The target is the adaptor protein ClpS core domain-containing protein from Flavobacteriales bacterium.

Target sequence: MEYTPEFSSHKNKTNIKTKSLILLNDNFNDFDYVIDCLVLVCNLTPLQSEQLAYITHYKGKSIIKSGSFLDMINLKKDLTIYGLKLEIQ

Starting minibinder: QNNNGMSAEERFEELVERFEEAEEEGKDGLSEVLEEADKMLEKEEDPDLRFKIQELIEDIRESISQ

Modelled complex:
Amino acid sequence: MEYTPEFSSHKNKTNIKTKSLILLNDNFNDFDYVIDCLVLVCNLTPLQSEQLAYITHYKGKSIIKSGSFLDMINLKKDLTIYGLKLEIQ
Amino acid sequence: QNNNGMSAEERFEELVERFEEAEEEGKDGLSEVLEEADKMLEKEEDPDLRFKIQELIEDIRESISQ
Repeated sequence: MEYTPEFSSHKNKTNIKTKSLILLNDNFNDFDYVIDCLVLVCNLTPLQSEQLAYITHYKGKSIIKSGSFLDMINLKKDLTIYGLKLEIQ
Repeated sequence: QNNNGMSAEERFEELVERFEEAEEEGKDGLSEVLEEADKMLEKEEDPDLRFKIQELIEDIRESISQ
């Protein structure tokens, strides 16, 4: 068959481009507060959130989520309301 | 407005798709998408959607500067 819907086979939720949501280290928020935000907004487990907060502290940043640009924009909006600093790459 | 039966959120989502498409096509359409995003921001009153439009504008401008 010569119909060509390759972009739409079963790549539903196919992102033209996958983006990363990056948490940036800041000197204003307590470690436990950052963990709680990641659990609440990103639905990460407490253990995952603690590990990411640790990495962010020591490495300056960490990737906390990946997905469509729209999803990353929505998460960035929510986390920024809580006072965290983020970047979408 | 019936052909536009799109909510403001849906119009924003369409604009994101146009941005990503323009990036794949050699960036020729980026200035048009930026203009439309600026116009959308000017008219939008919902703070959450305004935040998202501003994020899009920042990413478009960054893409243009590359």

All structures and binding outcomes here are computed predictions, and none comes from an assay.

## Step 1: Leucine at 20

The modeled complex suggests that E to L at position 20 of the binder greatly loosens binding relative to the start. E20, on helix 1, only grazes the target's I16, K17 and F69, yet leucine leaves no reliable pose. Such light contacts do not explain the loss. The starting design remains the incumbent.

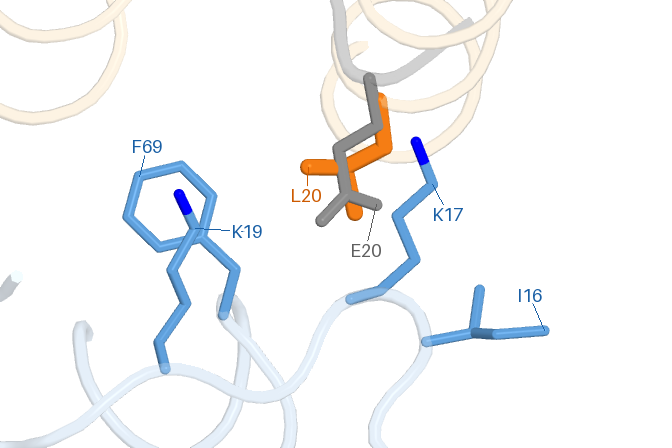
E to L at position 20, with the old side chain gray, the new one orange, and target I16, K17, K19 and F69 blue. These views use one predicted model apiece and draw its polar contacts as dashes; a bond that most other predictions lack is treated as absent in the text.

## Step 2: Tyrosine at 20

With E to Y at position 20, the binder is predicted to perform far worse than the incumbent. Again it fails to dock convincingly. Both replacements remove a negative charge near the target's K17, so longer-range attraction may matter here.

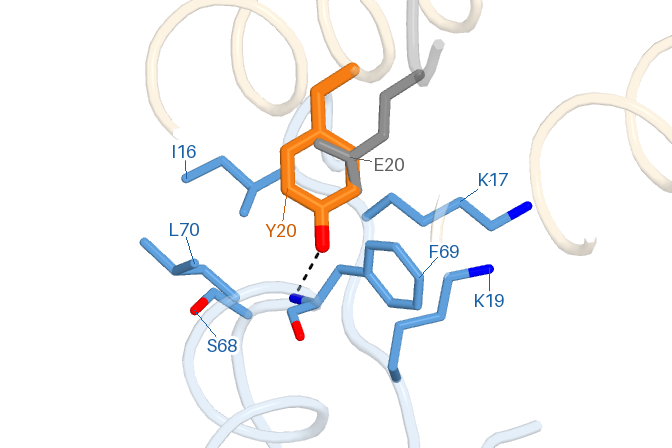
E to Y at position 20, beside target I16, K17, K19 and F69.

## Step 3: Positions 19 and 48

Together, F to H at position 19 and D to S at position 48 strongly enhance predicted affinity, and both carry forward in the new incumbent. Binder F19 rests against target F69, which histidine only brushes. On helix 3, serine keeps aspartate's contact with target K77 but gives up the salt bridge. Meanwhile, binder D59 gains a salt bridge to target K19. The binder may settle better overall, but neither edit can be credited alone.

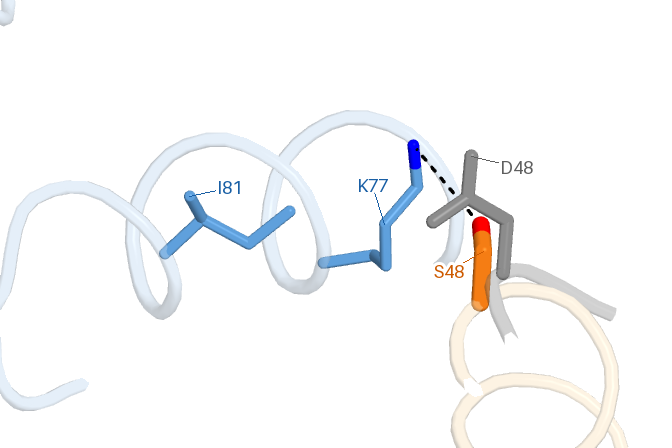
D to S at position 48, with target K77 and I81.

## Step 4: Phenylalanine at 20

Should the binder carry E to F at position 20, its affinity is expected to fall. Where glutamate skims target F69, the ring lies against K17, K19 and F69, and binder L56 also engages F69. However, binder E24, F51 and K52 lose contact with target N15, T80 and K77, respectively. Accommodating the ring seems to cost packing elsewhere.

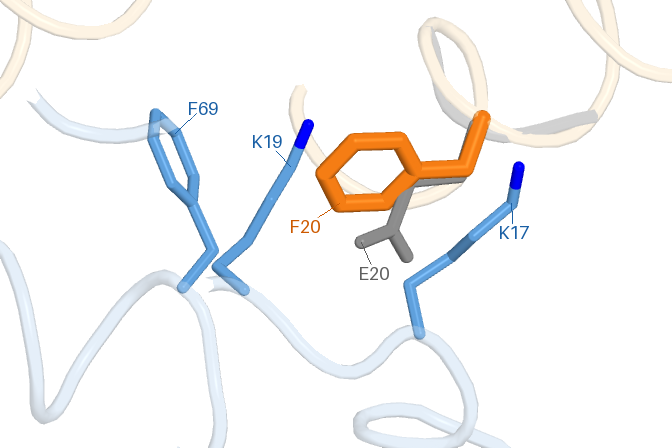
E to F at position 20 near target K17, K19 and F69, with the old binder superposed on the new pose.

## Step 5: Positions 52 and 55

Next come K to R at position 52 and E to R at position 55, and the prediction is much weaker binding. Both original residues touch target I73. K52 also contacts target K77 and hydrogen bonds to N74, while E55 pairs with target K76. The variant has no dependable pose. Reversing the charge beside K76 is a plausible cause, though the edits are not separated.

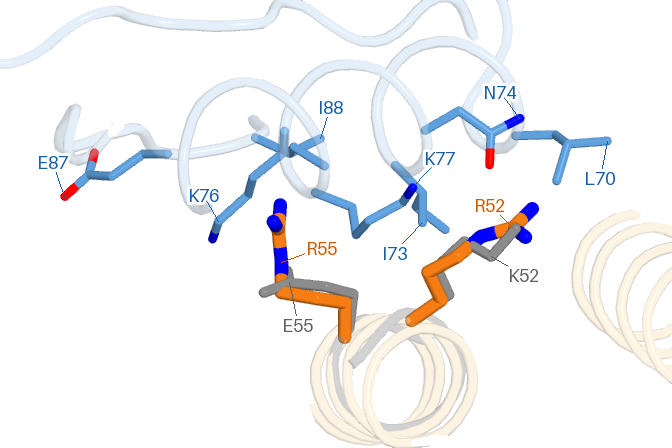
K to R at position 52 and E to R at position 55, overlaid on the earlier pose near target I73, N74, K76 and K77.

## Step 6: Alanine at 59

The model suggests that D to A at position 59 leaves binding about the same, so the incumbent stays. Alanine still meets target F69, but the salt bridge to target K19 goes, as does binder E24's contact with target N15. That bridge appears dispensable, which cautions against using it to explain step 3.

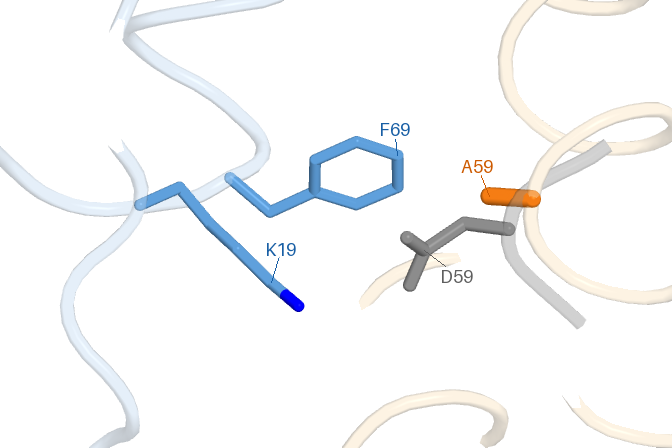
D to A at position 59, with target K19 and F69.

## Step 7: Tyrosine at 51

The variant with F to Y at position 51 fares far worse than the incumbent in the prediction. Phenylalanine spans K76, K77 and T80 on the target helix, whereas tyrosine keeps only K77. Binder E20 picks up target K17, and binder E24 leaves target N15. The added hydroxyl may lack room or a hydrogen-bond partner, displacing the ring.

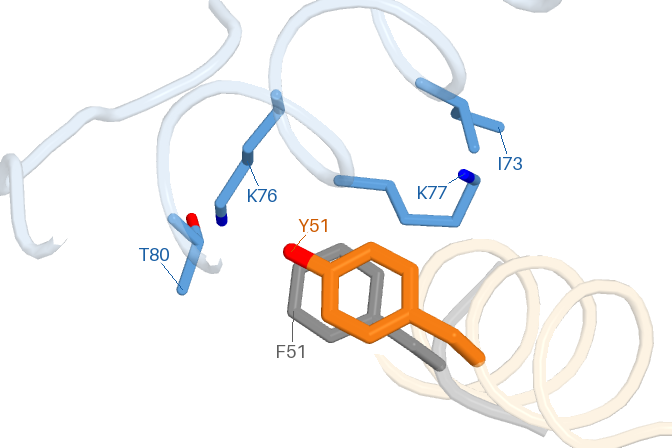
F to Y at position 51, with target I73, K76, K77 and T80.

## Step 8: Tryptophan at 55

E to W at position 55 sharply reduces computed affinity. Glutamate lies along target I73 and K76 and pairs with the lysine's charge, while tryptophan gives no credible complex. An indole cannot form that salt bridge and needs more space, so either charge or size could be responsible.

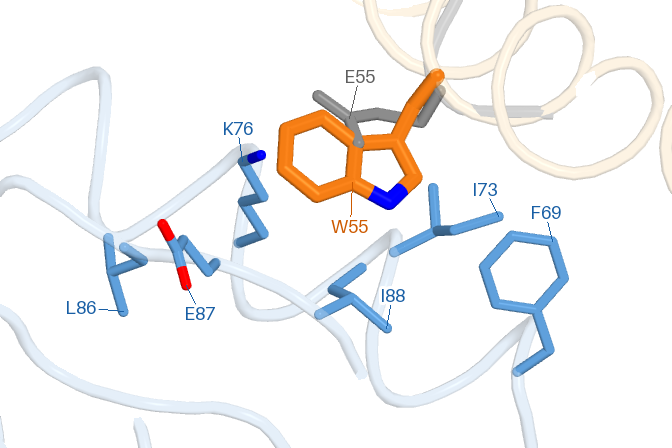
E to W at position 55, overlaid on the earlier pose near target F69, I73, K76 and I88.

## Step 9: Glutamate at 16

If the binder carries V to E at position 16, its predicted affinity drops steeply. Valine makes a hydrophobic contact with target L70, and with glutamate the docking becomes uncertain. A carboxylate here would probably shed water without finding a compensating partner.

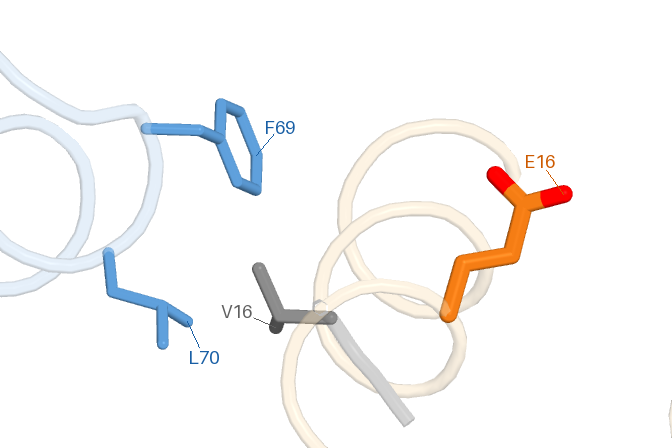
V to E at position 16, with target F69 and L70.

## Step 10: Positions 13 and 24

For E to W at position 13 with E to L at position 24, the predicted call is greatly reduced binding. In the incumbent, E13 touches target L70 and E24 touches target N15. The variant cannot be placed reliably, leaving it unclear which hydrophobic replacement does the damage.

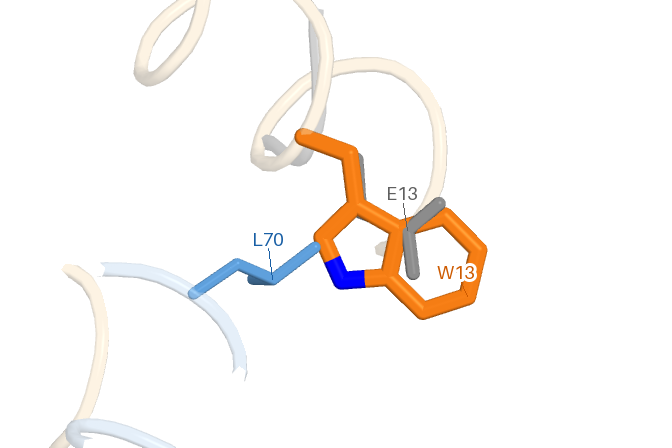
E to W at position 13, overlaid on the earlier pose beside target L70.

## Step 11: Positions 24 and 56

Modeling suggests that E to Y at position 24 plus L to Y at position 56 loosens binding severely. Binder E24 contacts target N15, and binder L56 only just reaches target F69. With both tyrosines, no well-defined complex emerges, so the contacts cannot divide the blame.

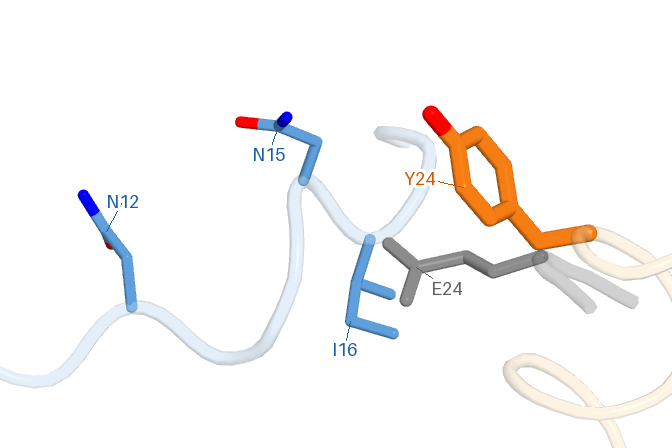
E to Y at position 24, with target N12, N15 and I16.

## Step 12: Tyrosine at 56

On its own, L to Y at position 56 is predicted to perform far worse than the incumbent. Tyrosine makes fuller contact with target F69 than leucine does, but the pose shifts and binder E24 loses target N15. The larger ring may lever the binder out of place, and could by itself account for the loss in step 11.

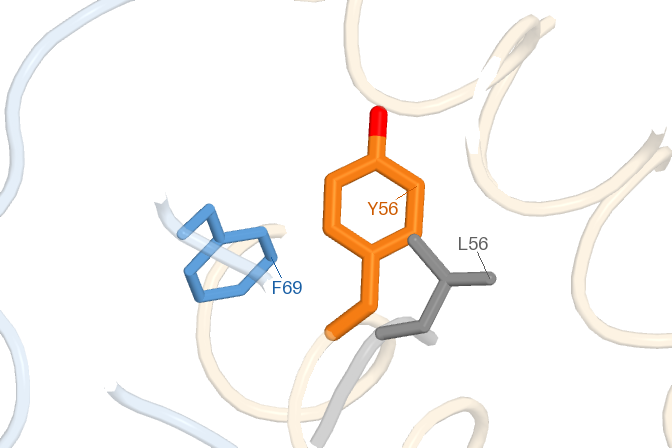
L to Y at position 56, beside target F69.

## Step 13: Methionine at 59

D to M at position 59 is affinity-reducing in the model. Methionine keeps target F69 and adds I88, but forfeits the bridge to K19. Binder L56 gains target F69, while binder E24 loses target N15. Alanine suffers the same losses without a clear penalty, so methionine's bulk is the likelier problem.

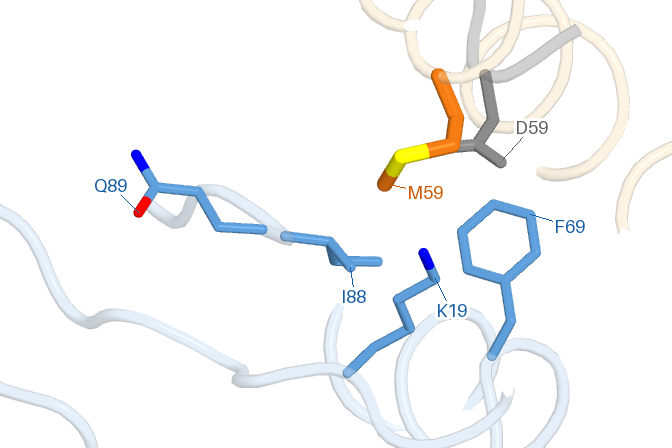
D to M at position 59, with target K19, F69 and I88.

## Step 14: Positions 48 and 55

Should the binder carry S to D at position 48 and E to Y at position 55, its affinity is expected to fall a long way. Binder S48 contacts target K77 and binder E55 bridges to target K76, but the variant finds no trustworthy pose. Another aromatic at 55 echoes step 8, although restoring aspartate at 48 may contribute.

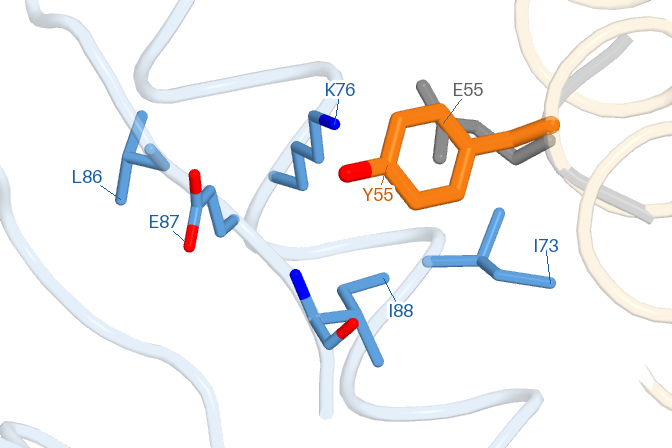
E to Y at position 55, overlaid on the earlier pose near target I73, K76 and I88.

## Step 15: Positions 16 and 20

This step pairs V to W at position 16 with E to R at position 20, and predicted binding is much reduced. Valine's contact with target L70 and glutamate's glancing one with F69 give way to an unresolved arrangement. Crowding at 16 and a positive charge near the target's lysines are both possible causes.

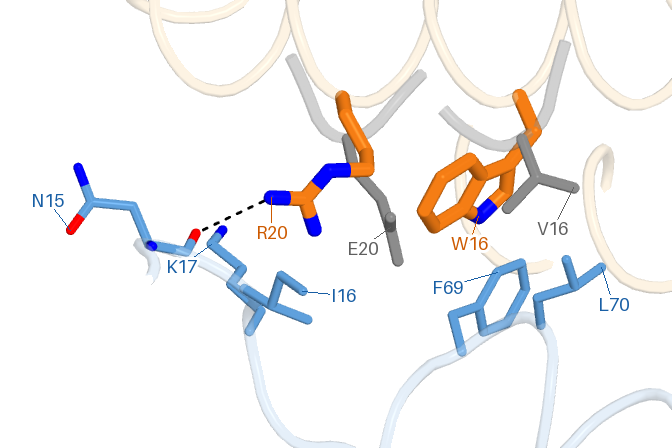
V to W at position 16 and E to R at position 20, with target I16, K17, F69 and L70.

## Step 16: Positions 20 and 51

The calculation suggests that E to Q at position 20 with F to D at position 51 greatly weakens binding. No reliable placement remains. Glutamine neutralizes a residue at the edge of target F69, while aspartate removes the ring spanning target K76, K77 and T80. Nearby lysines may not repay that lost packing, though either edit could be costly.

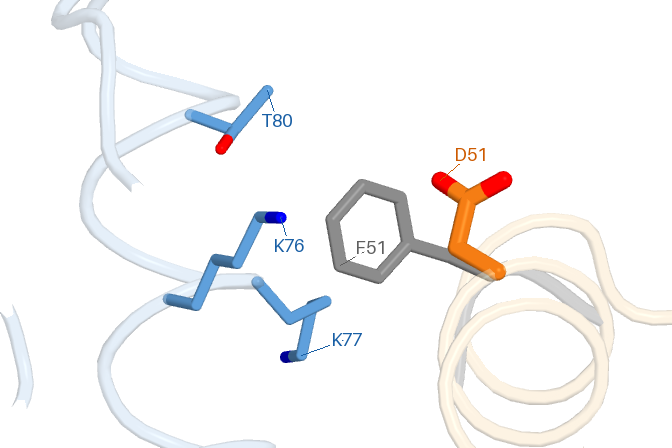
F to D at position 51, overlaid on the earlier pose near target K76, K77 and T80.

## Step 17: Positions 13 and 16

With E to Y at position 13 and V to F at position 16, the modeled binder does far worse than the incumbent. Both rings retain target L70, and F16 adds target F69. On helix 3, however, binder F51 trades target T80 for I73, and binder K52 loses its hydrogen bond to target N74. Binder E24 also leaves target N15. Extra bulk on one helix seems to disturb the other.

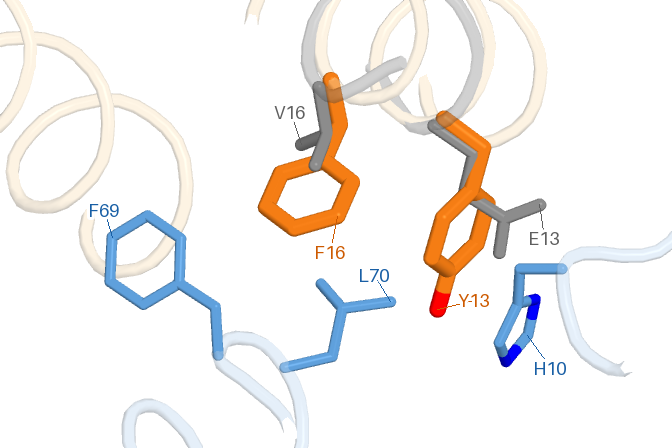
E to Y at position 13 and V to F at position 16 near target F69 and L70, with the old binder superposed on the new pose.

## Step 18: Positions 16 and 24

Combining V to A at position 16 with E to P at position 24 strongly lowers predicted affinity. The positions still touch target L70 and N15, respectively. Binder L56 gains target F69, and binder S48 loses target K77. Alanine offers less hydrophobic surface and proline may distort helix 1, but neither effect is isolated.

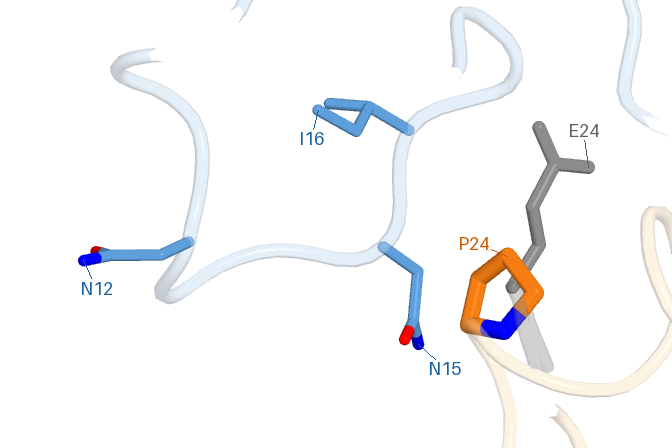
E to P at position 24, with target N12, N15 and I16.

## Step 19: Alanine at 24

If the binder carries E to A at position 24, its affinity is expected to rise, and this variant becomes the incumbent. Alanine touches target N15 just as glutamate does, so the contacts do not explain the gain. A small, helix-favoring residue may simply make that contact at less cost than a flexible, charged one.

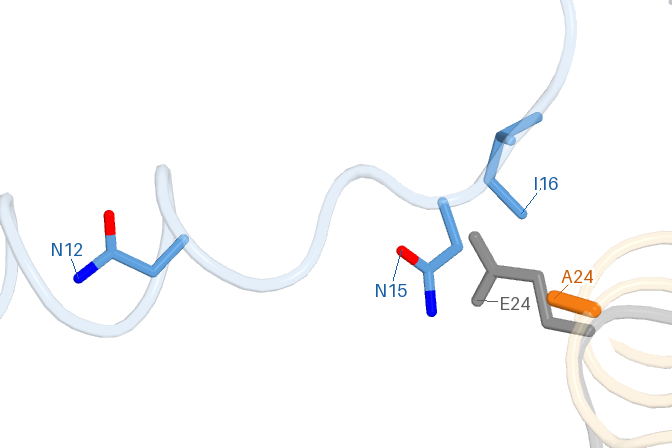
E to A at position 24, with target N12, N15 and I16.

## What this target wants

The best design carries F to H at position 19, E to A at position 24 and D to S at position 48. It is predicted to bind far better than the start, with a confidently modeled interface.

Final sequence: QNNNGMSAEERFEELVERHEEAEAEGKDGLSEVLEEADKMLEKEEDPSLRFKIQELIEDIRESISQ

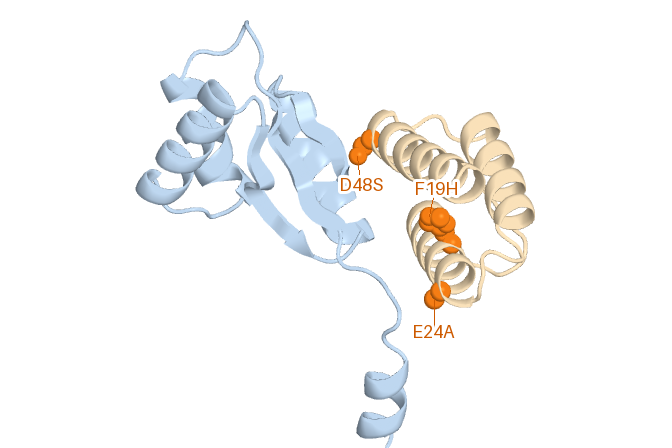
The final complex, with the target pale blue, the binder pale orange, and side chains that differ from the start as orange spheres.

The predictions favor a binder whose helices 1 and 3 cover the target's helical surface from F69 to T80. On helix 3, they favor phenylalanine at 51 across target K76, K77 and T80, lysine at 52 hydrogen bonding to target N74, and glutamate at 55 paired with target K76. Position 59 accepts aspartate or alanine.

On helix 1, binder F12, which is never edited, covers target L70 and I73, and binder E13 meets L70. Among the residues tried, compact valine does best at 16, glutamate at 20 despite its modest contacts, and alanine at 24 beside target N15. Histidine at 19 and serine at 48 are supported only as a pair.

The predictions argue against a carboxylate at binder position 16, hydrophobic replacements at 20, a ring hydroxyl at 51, and extra bulk at 55, 56 or 59. Larger side chains that add contact around target F69 repeatedly come with lost contacts elsewhere and weaker predicted binding.